Designing a nanobody against a RelE/StbE family toxin

The target is a putative addiction module toxin of the RelE/StbE family, from Magnetofaba australis.

Target sequence: MIVKWLDSAIADLAEIRTYIAQDNPDAASMVADRIVQITDHLKDYPNIGKTSQISNARELVIAGIPYKLVYRVTSNTVEILTVFHTSRKPNP

Starting nanobody, numbered sequentially along the chain: EVQLVESGGGLVQAGGSLRLSCVASGISIDGELMAWYRQPPGNERDWVATIHRSLILYADSVKGRFTVSRDNAKNTLYLQMNSLEPEDTATYYCWDFFGDIWGQGTLVTVSS

Backbone model:
Amino acid sequence: MIVKWLDSAIADLAEIRTYIAQDNPDAASMVADRIVQITDHLKDYPNIGKTSQISNARELVIAGIPYKLVYRVTSNTVEILTVFHTSRKPNP
Amino acid sequence: EVQLVESGGGLVQAGGSLRLSCVASGISIDGELMAWYRQPPGNERDWVATIHRSLILYADSVKGRFTVSRDNAKNTLYLQMNSLEPEDTATYYCWDFFGDIWGQGTLVTVSS
């Protein structure tokens, strides 16, 4: 399995990093690193996320930080669709 | 208050075209994660397309025939439906992911 960050998700991550870094650059790096690390785990465990309201997609709550990923699995690729702070969508 | 209002549905012959509109109020649609769904009579709601920023994804059944676009100035999401088939008969809904808000739907009937 390979991980592909779609352009929309790259933009999401950049906005998250910029927003946090205004007040805490170390926290911005830590959060971004954790997000990237969990996408690496999806290579081995692509089905650990729950089914999303977005069809053909899964959602994964990232342990230790208040962020979720939405991703979809194709034949050999995990595509990251979006990443967002959990406060933007409390419990689907 | 966030609201989504679909319009543009109606009766159309097979092979024809329609453009649906989803007008949003209470939120900006600019870059927003939104989707089109449809519910055929007596069936479950089926995914049609998703838009997030400039990324657009389509269900295989509509790819090449339907096009999603948005007009930020009018705060409106569009679904252009071409080469319509009787199987496209459904109530079409727009949906906002982050607000979890659905419109009331607009009925499309495609006659053979």
């Amino acid at each position: 399995m390979i991980v592909k960050w779609l352009d929309s998700a790259i933009a999401d991550l950049a906005e998250i990093r910029t927003y946090i870094a205004q007040d805490n650059p170390d926290a911005a790096s830590m959060v971004a690193d954790r997000i990237v690390q969990i996408t690496d785990h999806l290579k081995d465990y692509p089905n650990i996320g729950k089914t999303s309201q977005i069809s053909n997609a899964r959602e994964l709550v990232i342990a230790g930080i208040p962020y979720k990923l939405v991703y979809r699995v194709t034949s050999n690729t995990v595509e990251i669709l979006t990443v967002f702070h959990t406060s933007r969508k409390p419990n689907p | 208050e966030v609201q989504l209002v679909e319009s543009g549905g109606g009766l159309v012959q097979a092979g024809g075209s329609l453009r649906l509109s989803c007008v949003a109020s209470g939120i900006s649609i600019d870059g927003e994660l939104m989707a089109w769904y449809r519910q055929p009579p007596g069936n479950e709601r089926d995914w049609v397309a998703t838009i997030h920023r400039s990324l657009i994804l389509y269900a295989d059944s509509v790819k090449g025939r339907f096009t999603v676009s948005r007009d930020n100035a009018k705060n409106t999401l569009y679904l252009q439906m071409n080469s319509l088939e009787p199987e496209d008969t459904a109530t079409y809904y727009c949906w906002d992911f982050f607000g979890d808000i659905w419109g009331q739907g607009t009925l499309v009937t495609v006659s053979s």

All structures and binding outcomes here are computed predictions, not measurements.

Design 1. Do L33I, T50Q and F97L make a better binder than the incumbent, the best design so far, which for now is the starting nanobody?

Result: No, a far poorer one is predicted, with no reliable pose. In the incumbent, L33 in CDR1 and F97 in CDR3 both rest on target I54, which T50 in CDR2 grazes. F97 also reaches target F84 and K89. Reshaping three side chains around one isoleucine may spoil the fit.

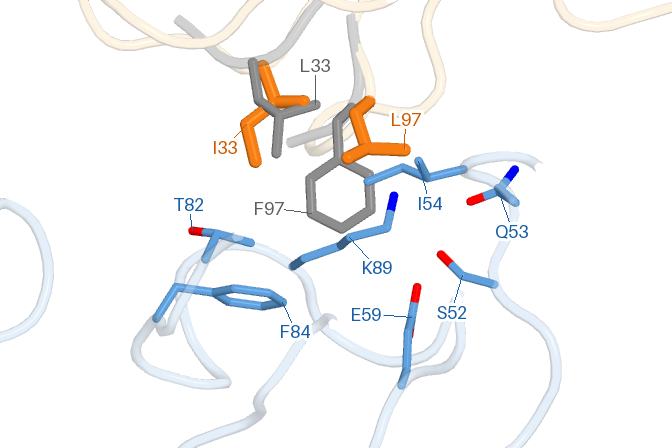
F97L and L33I on the incumbent's pose near target I54, T82 and F84, with old side chains gray, new ones orange and target residues blue. Throughout, dashed lines are the polar contacts of just the one model drawn; the text goes by what most predictions agree on, which may be fewer bonds.

Design 2. With L33V, H52V and L57E swapped in, does the binder hold the target differently?

Result: Yes, its predicted hold is much weaker, and its placement uncertain. Valine cannot make the hydrogen bonds from H52 in CDR2 to target D12 and T82, and has less reach than L33. The effect of glutamate at 57, where leucine lies against target R72, cannot be separated from these.

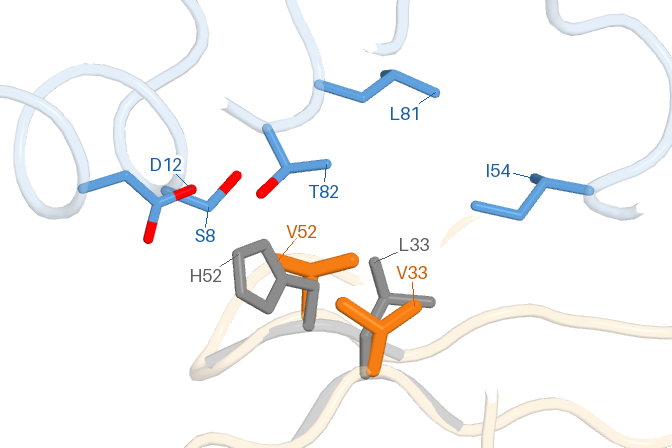
H52V and L33V on the incumbent's pose, with target D12, I54 and T82.

Design 3. If the binder carries E32K and L57V, does binding get stronger?

Result: No, it is expected to weaken sharply, and no dependable pose emerges. E32 in CDR1 sits at the edge of target R88, so lysine could bring like charges together. Valine at 57 may also fall short of target R72.

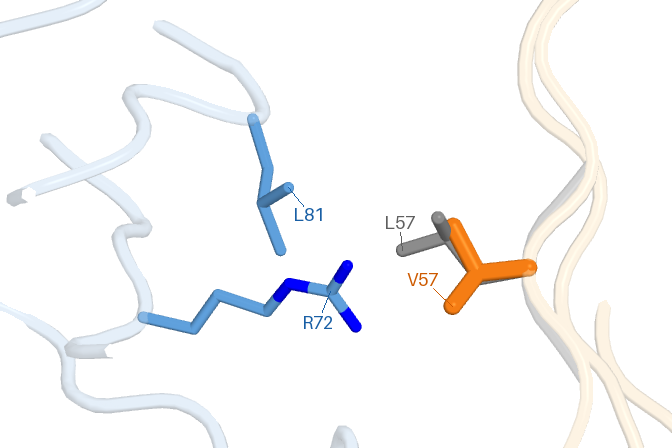
L57V on the incumbent's pose, with target R72 and L81.

Design 4. Should we expect F98Y to leave binding intact, or change it?

Result: Expect a large change for the worse, with the pose unresolved. F98 in CDR3 presses against target F84 and R88. Tyrosine keeps the ring and adds only a hydroxyl, so the known contacts do not explain the loss.

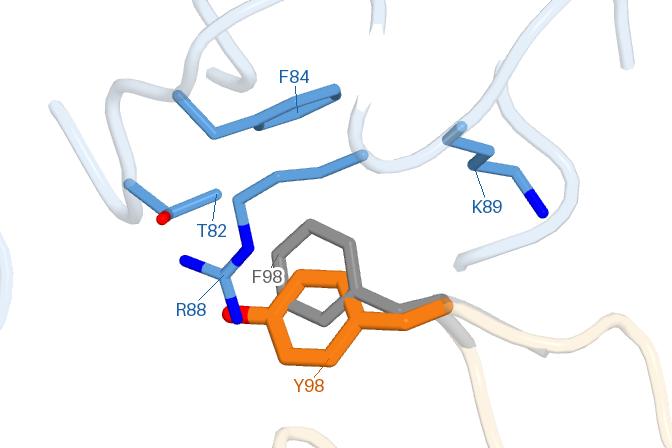
F98Y on the incumbent's pose, with target T82, F84 and R88.

Design 5. Are T50P and L55P likely to strengthen binding?

Result: No, they are predicted to weaken it greatly, leaving no clear pose. T50 only brushes target I54, while L55 covers target L6 and S8. Proline restricts the backbone and lacks an amide hydrogen, so two of them may distort CDR2.

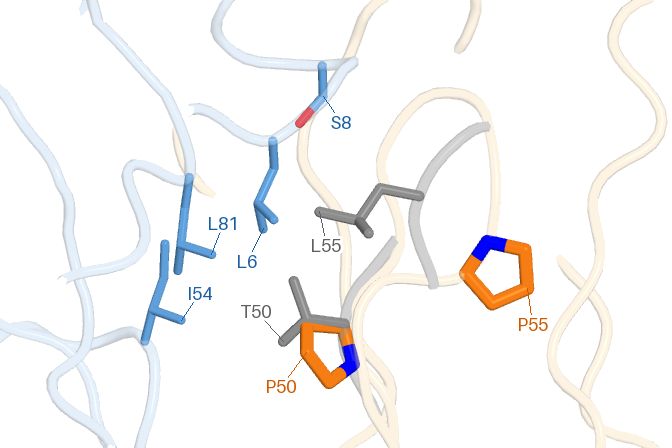
L55P and T50P on the incumbent's pose, with target L6, S8 and I54.

Design 6. In which direction, if any, does binding move with L33M, W95Q and F98Y?

Result: Upward: predicted binding improves, and this becomes the incumbent. Y98 keeps the ring contacts with target F84 and R88 and adds a hydrogen bond to target T82. M33 stays on target T82 but leaves I54, and Q95 in CDR3 gives up the tryptophan's contacts with target Q53 and I54.

The framework adjusts too: binder W47 meets target I54, and binder Y37 trades two hydrogen bonds to the target backbone for packing on Q53. Binder L55 moves from target L6 to L81. Since F98Y alone fares badly, the gain appears to need one or both of the other changes, perhaps because they let the tyrosine settle.

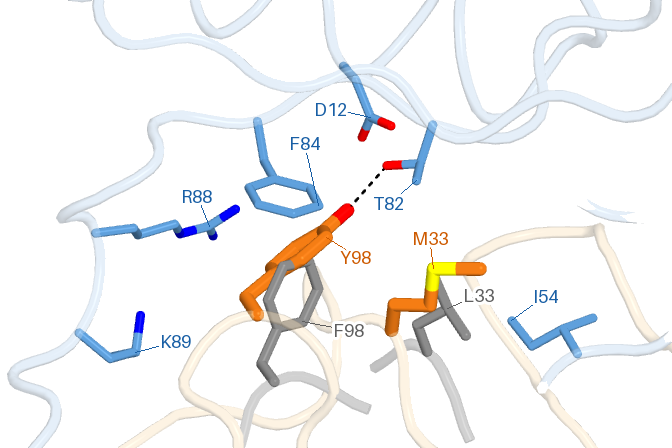
F98Y and L33M, with target I54, T82, F84 and R88.

Design 7. Is the H52R version a better binder than the incumbent?

Result: No, it is modelled as far poorer, without a trustworthy pose. H52 lies against target D12 and hydrogen bonds to both it and target T82. Arginine might seem a natural partner for aspartate, but it is probably too long to bridge the two as the compact histidine does.

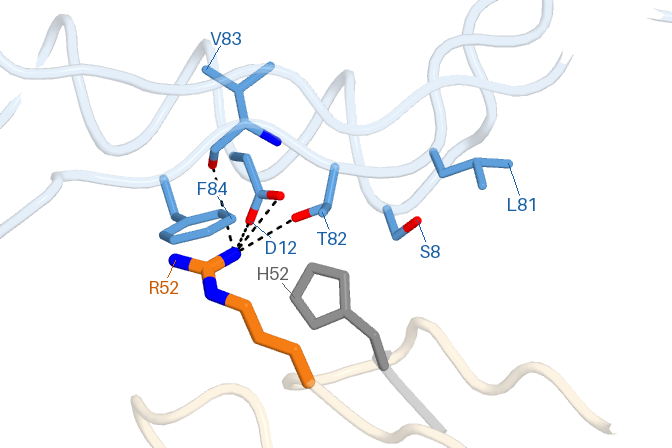
H52R, with target S8, D12 and T82.

Design 8. Does swapping in R53Y and D100E alter the binder's hold?

Result: Yes, the computed hold drops steeply, and the pose is in doubt. R53 in CDR2 lies along target S8 and A11 and forms salt bridges with D12 and E15 on the same helix. Tyrosine cannot supply that positive charge. D100 in CDR3 has no lasting contact, making R53Y the likelier cause.

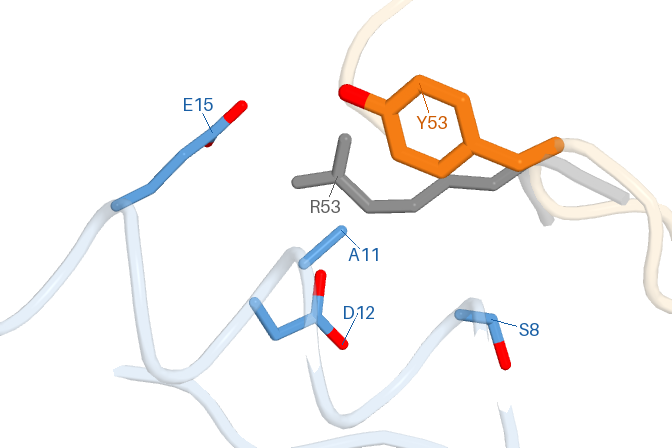
R53Y on the incumbent's pose, with target S8, A11, D12 and E15.

Design 9. If the binder carries E32N, does binding get stronger?

Result: Yes, it is predicted to strengthen, and this becomes the incumbent. By this stage E32 forms a salt bridge with target R88, whereas the shorter, neutral N32 makes no consistent contact. The change stands alone and earns the credit, but the contacts do not explain why.

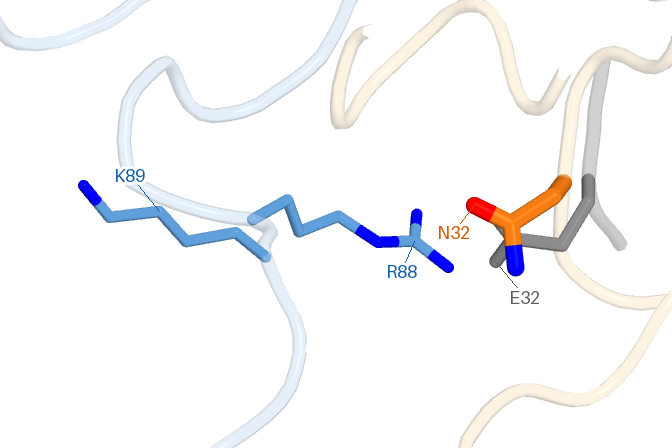
E32N, with target R88 and K89.

Design 10. Should we expect S54Y and Y98W to preserve binding, or change it?

Result: Expect it to change greatly for the worse, with no settled pose. Tryptophan is bulkier than Y98 and lacks its hydroxyl for bonding to target T82. S54 in CDR2 only skims target D7 and S8, where a large ring could crowd the helix. Either change may be responsible.

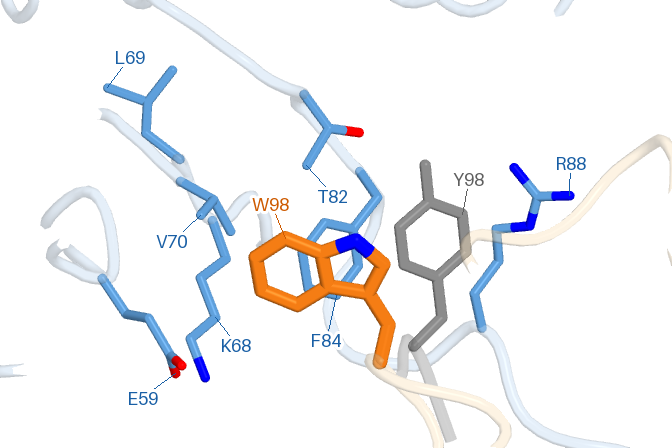
Y98W on the incumbent's pose, with target T82, F84 and R88.

Design 11. Are S54T and Y98G likely to strengthen binding?

Result: No, a large weakening is predicted. Glycine removes the ring against target F84 and R88 and the hydrogen bond to target T82, leaving only a faint touch on F84. Binder L57 also loses target R72. T54 remains as peripheral as the serine, so the missing tyrosine is the more plausible cause.

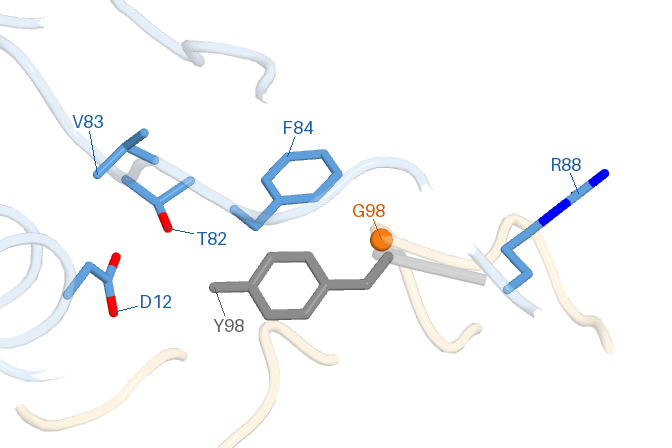
Y98G, with target T82, F84 and R88.

Design 12. Which way, if at all, does binding move with M33E, T50I and L55A?

Result: Downward: computed binding deteriorates severely, and the binder cannot be placed reliably. Glutamate puts a charge where M33 rests on target T82, and alanine shortens the side chain covering target L81. Isoleucine adds bulk beside target I54. Any of these could contribute.

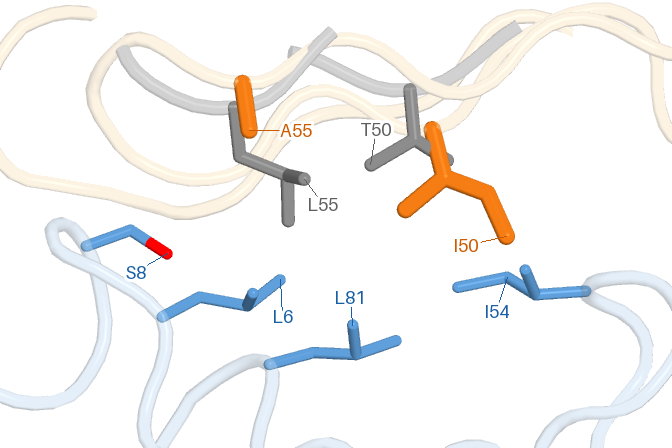
L55A and T50I on the incumbent's pose, with target I54 and L81.

Design 13. Is the version with S54T and L57D a better binder than the incumbent?

Result: Yes, it is predicted to be better, and it takes over as incumbent. Where L57 simply leans on target R72, D57 forms a salt bridge with it and also touches and hydrogen bonds to target S55. Nearby, binder M33 and A35 close onto target I54, and framework R45 gains a backbone hydrogen bond with target Q53.

T54 still only grazes target D7 and S8, so aspartate probably drives the gain, though it is not tested alone. The longer glutamate in design 2 comes with other changes and offers no clean comparison.

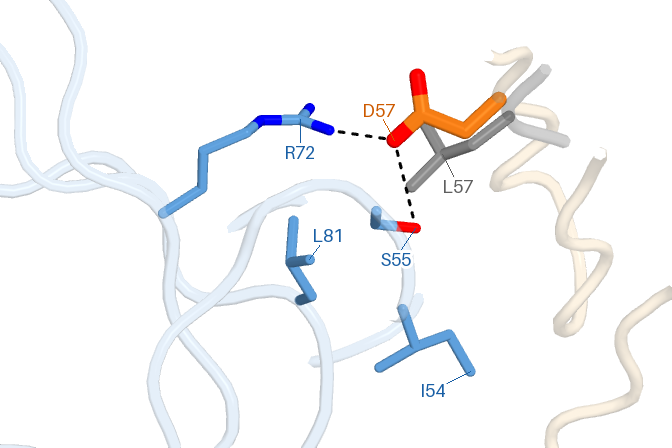
L57D, with target S55 and R72.

Design 14. With A35R and F97N swapped in, does the binder hold on differently?

Result: Yes, it is predicted to lose much of its hold. F97 spans target I54, E59, V70 and F84, and the small, polar N97 keeps only F84. A35 in CDR1 fits against target I54, whereas R35 merely brushes target E59. The binder shifts and M33 also leaves target I54. Despite some new contacts elsewhere, this largely nonpolar patch seems poorly served by polar replacements.

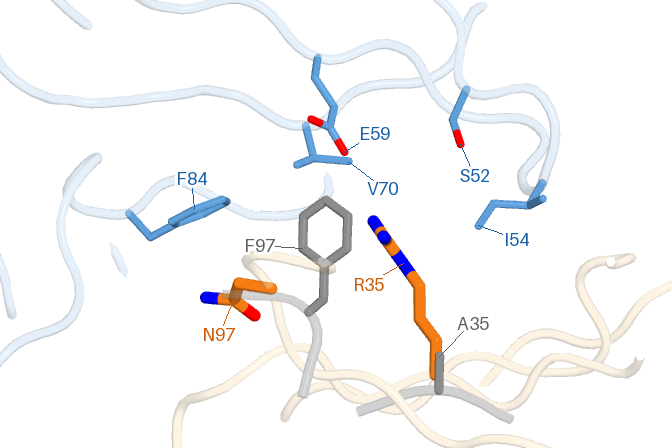
F97N and A35R, with target I54, E59, V70 and F84.

Design 15. If the binder carries M33L, H52R and G99Y, does binding get stronger?

Result: No, modelled binding is much weaker, with no credible pose. H52R, already harmful alone, again replaces the link between target D12 and T82. G99 in CDR3 makes a backbone-to-backbone hydrogen bond with target R88, which a bulky side chain might disturb. The effect of restoring leucine at 33, beside target I54 and T82, is masked.

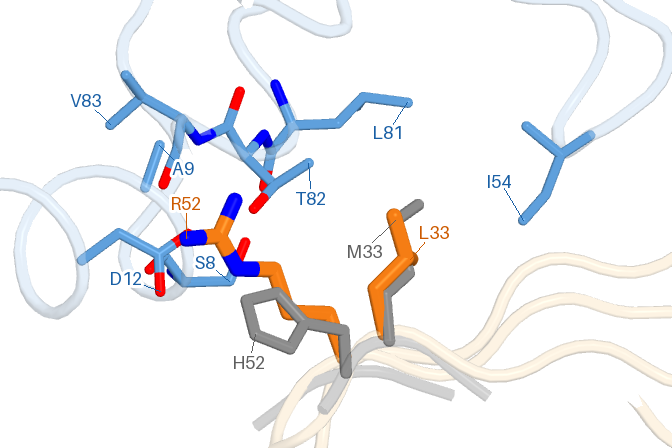
H52R and M33L on the incumbent's pose, with target D12, I54 and T82.

Design 16. Should we expect T50A to leave binding intact, or change it?

Result: Expect a change for the worse. In this incumbent, T50 nestles against target I54 and hydrogen bonds to target S55. Alanine loses the bond and most of the packing. The pose shifts, A35 leaves target I54, and framework R45 and W47 lose their backbone hydrogen bonds with target Q53. Threonine appears to help seat this target loop.

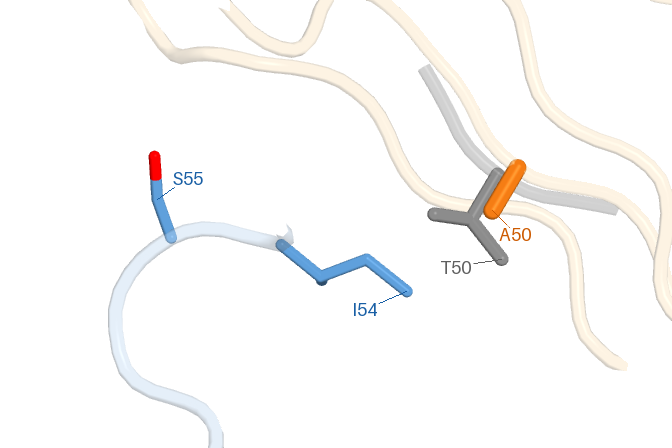
T50A, with target I54 and S55.

Design 17. Are D57Q and D100I likely to strengthen binding?

Result: No, they are predicted to weaken it heavily, and the pose becomes unreliable. Neutral glutamine cannot keep the salt bridge from D57 to target R72, and its extra length may upset the hydrogen bond to target S55. D100 only skims target P90, so suspicion falls mainly on position 57.

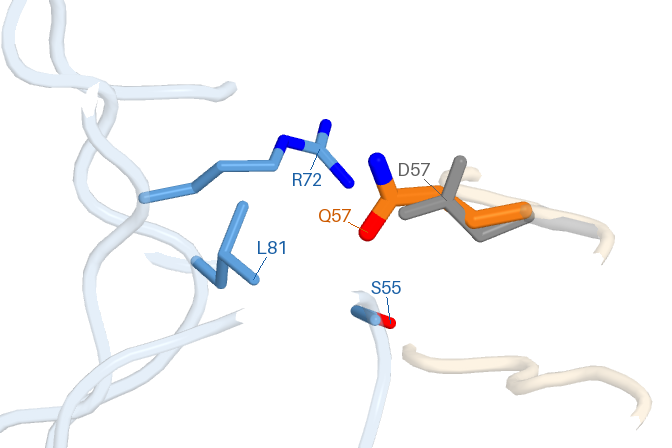
D57Q on the incumbent's pose, with target S55 and R72.

Design 18. In which direction, if any, does binding move with T50L and R53Y?

Result: Downward: predicted binding deteriorates. L50 still meets target I54 but cannot hydrogen bond to target S55. Y53 keeps the packing on target S8 and A11, but offers a hydrogen bond to target E15 in place of the salt bridges and the bond to the S8 backbone. The pose shifts, and binder M33 and A35 leave target I54. Both changes sacrifice polar links, so both may count.

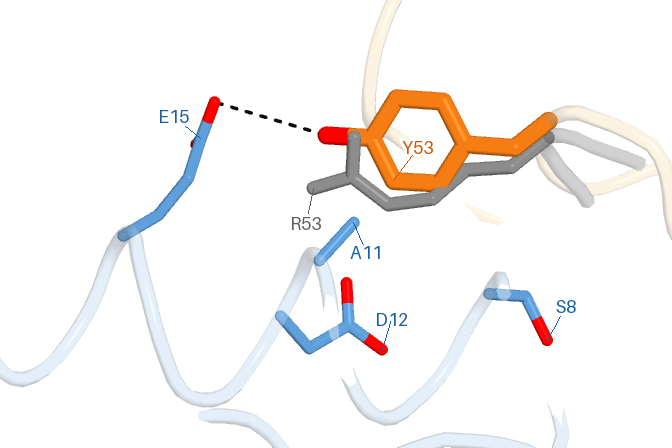
R53Y, with target S8, A11, D12 and E15.

The best overall is design 13, which carries E32N, L33M, S54T, L57D, W95Q and F98Y. It is predicted to bind far better than the starting nanobody, with a confidently modelled interface in which N32 now hydrogen bonds to target R88.

Final sequence: EVQLVESGGGLVQAGGSLRLSCVASGISIDGNMMAWYRQPPGNERDWVATIHRTLIDYADSVKGRFTVSRDNAKNTLYLQMNSLEPEDTATYYCQDFYGDIWGQGTLVTVSS

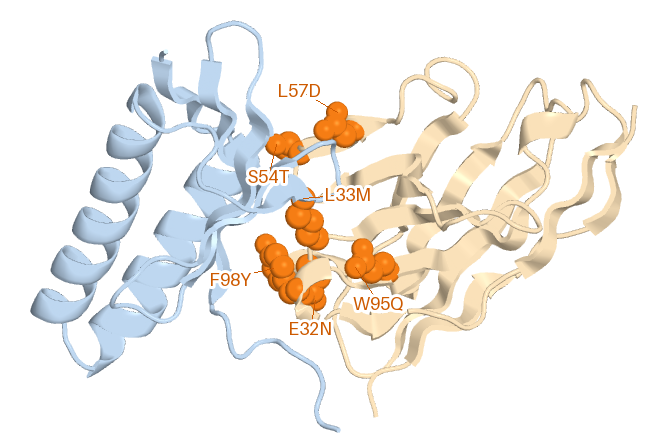
The final complex, with the target pale blue, the binder pale orange and side chains that differ from the start as orange spheres.

What does this target want from a binder? The predictions favor nonpolar cover for target I54, V70 and F84, supplied by binder M33, a small A35 and an aromatic F97. They favor tyrosine at 98, with its ring on target F84 and R88 and a hydrogen bond to target T82, though the gain appears only alongside M33 and Q95.

Around this patch, they favor closely matched polar partners: H52 between target D12 and T82, a positive R53 for target D12 and E15, a short acidic D57 for target R72 and S55, and T50 for target S55. Framework Y37, R45 and W47 support the target loop at Q53, and neutral asparagine is preferred to glutamate at binder position 32.

The clearest changes to avoid are arginine at 52 and alanine at 50, each predicted to be harmful alone. Combined changes also argue, less directly, against prolines in CDR2, removing the charge at 53 or 57, and losing the ring at 97 or 98.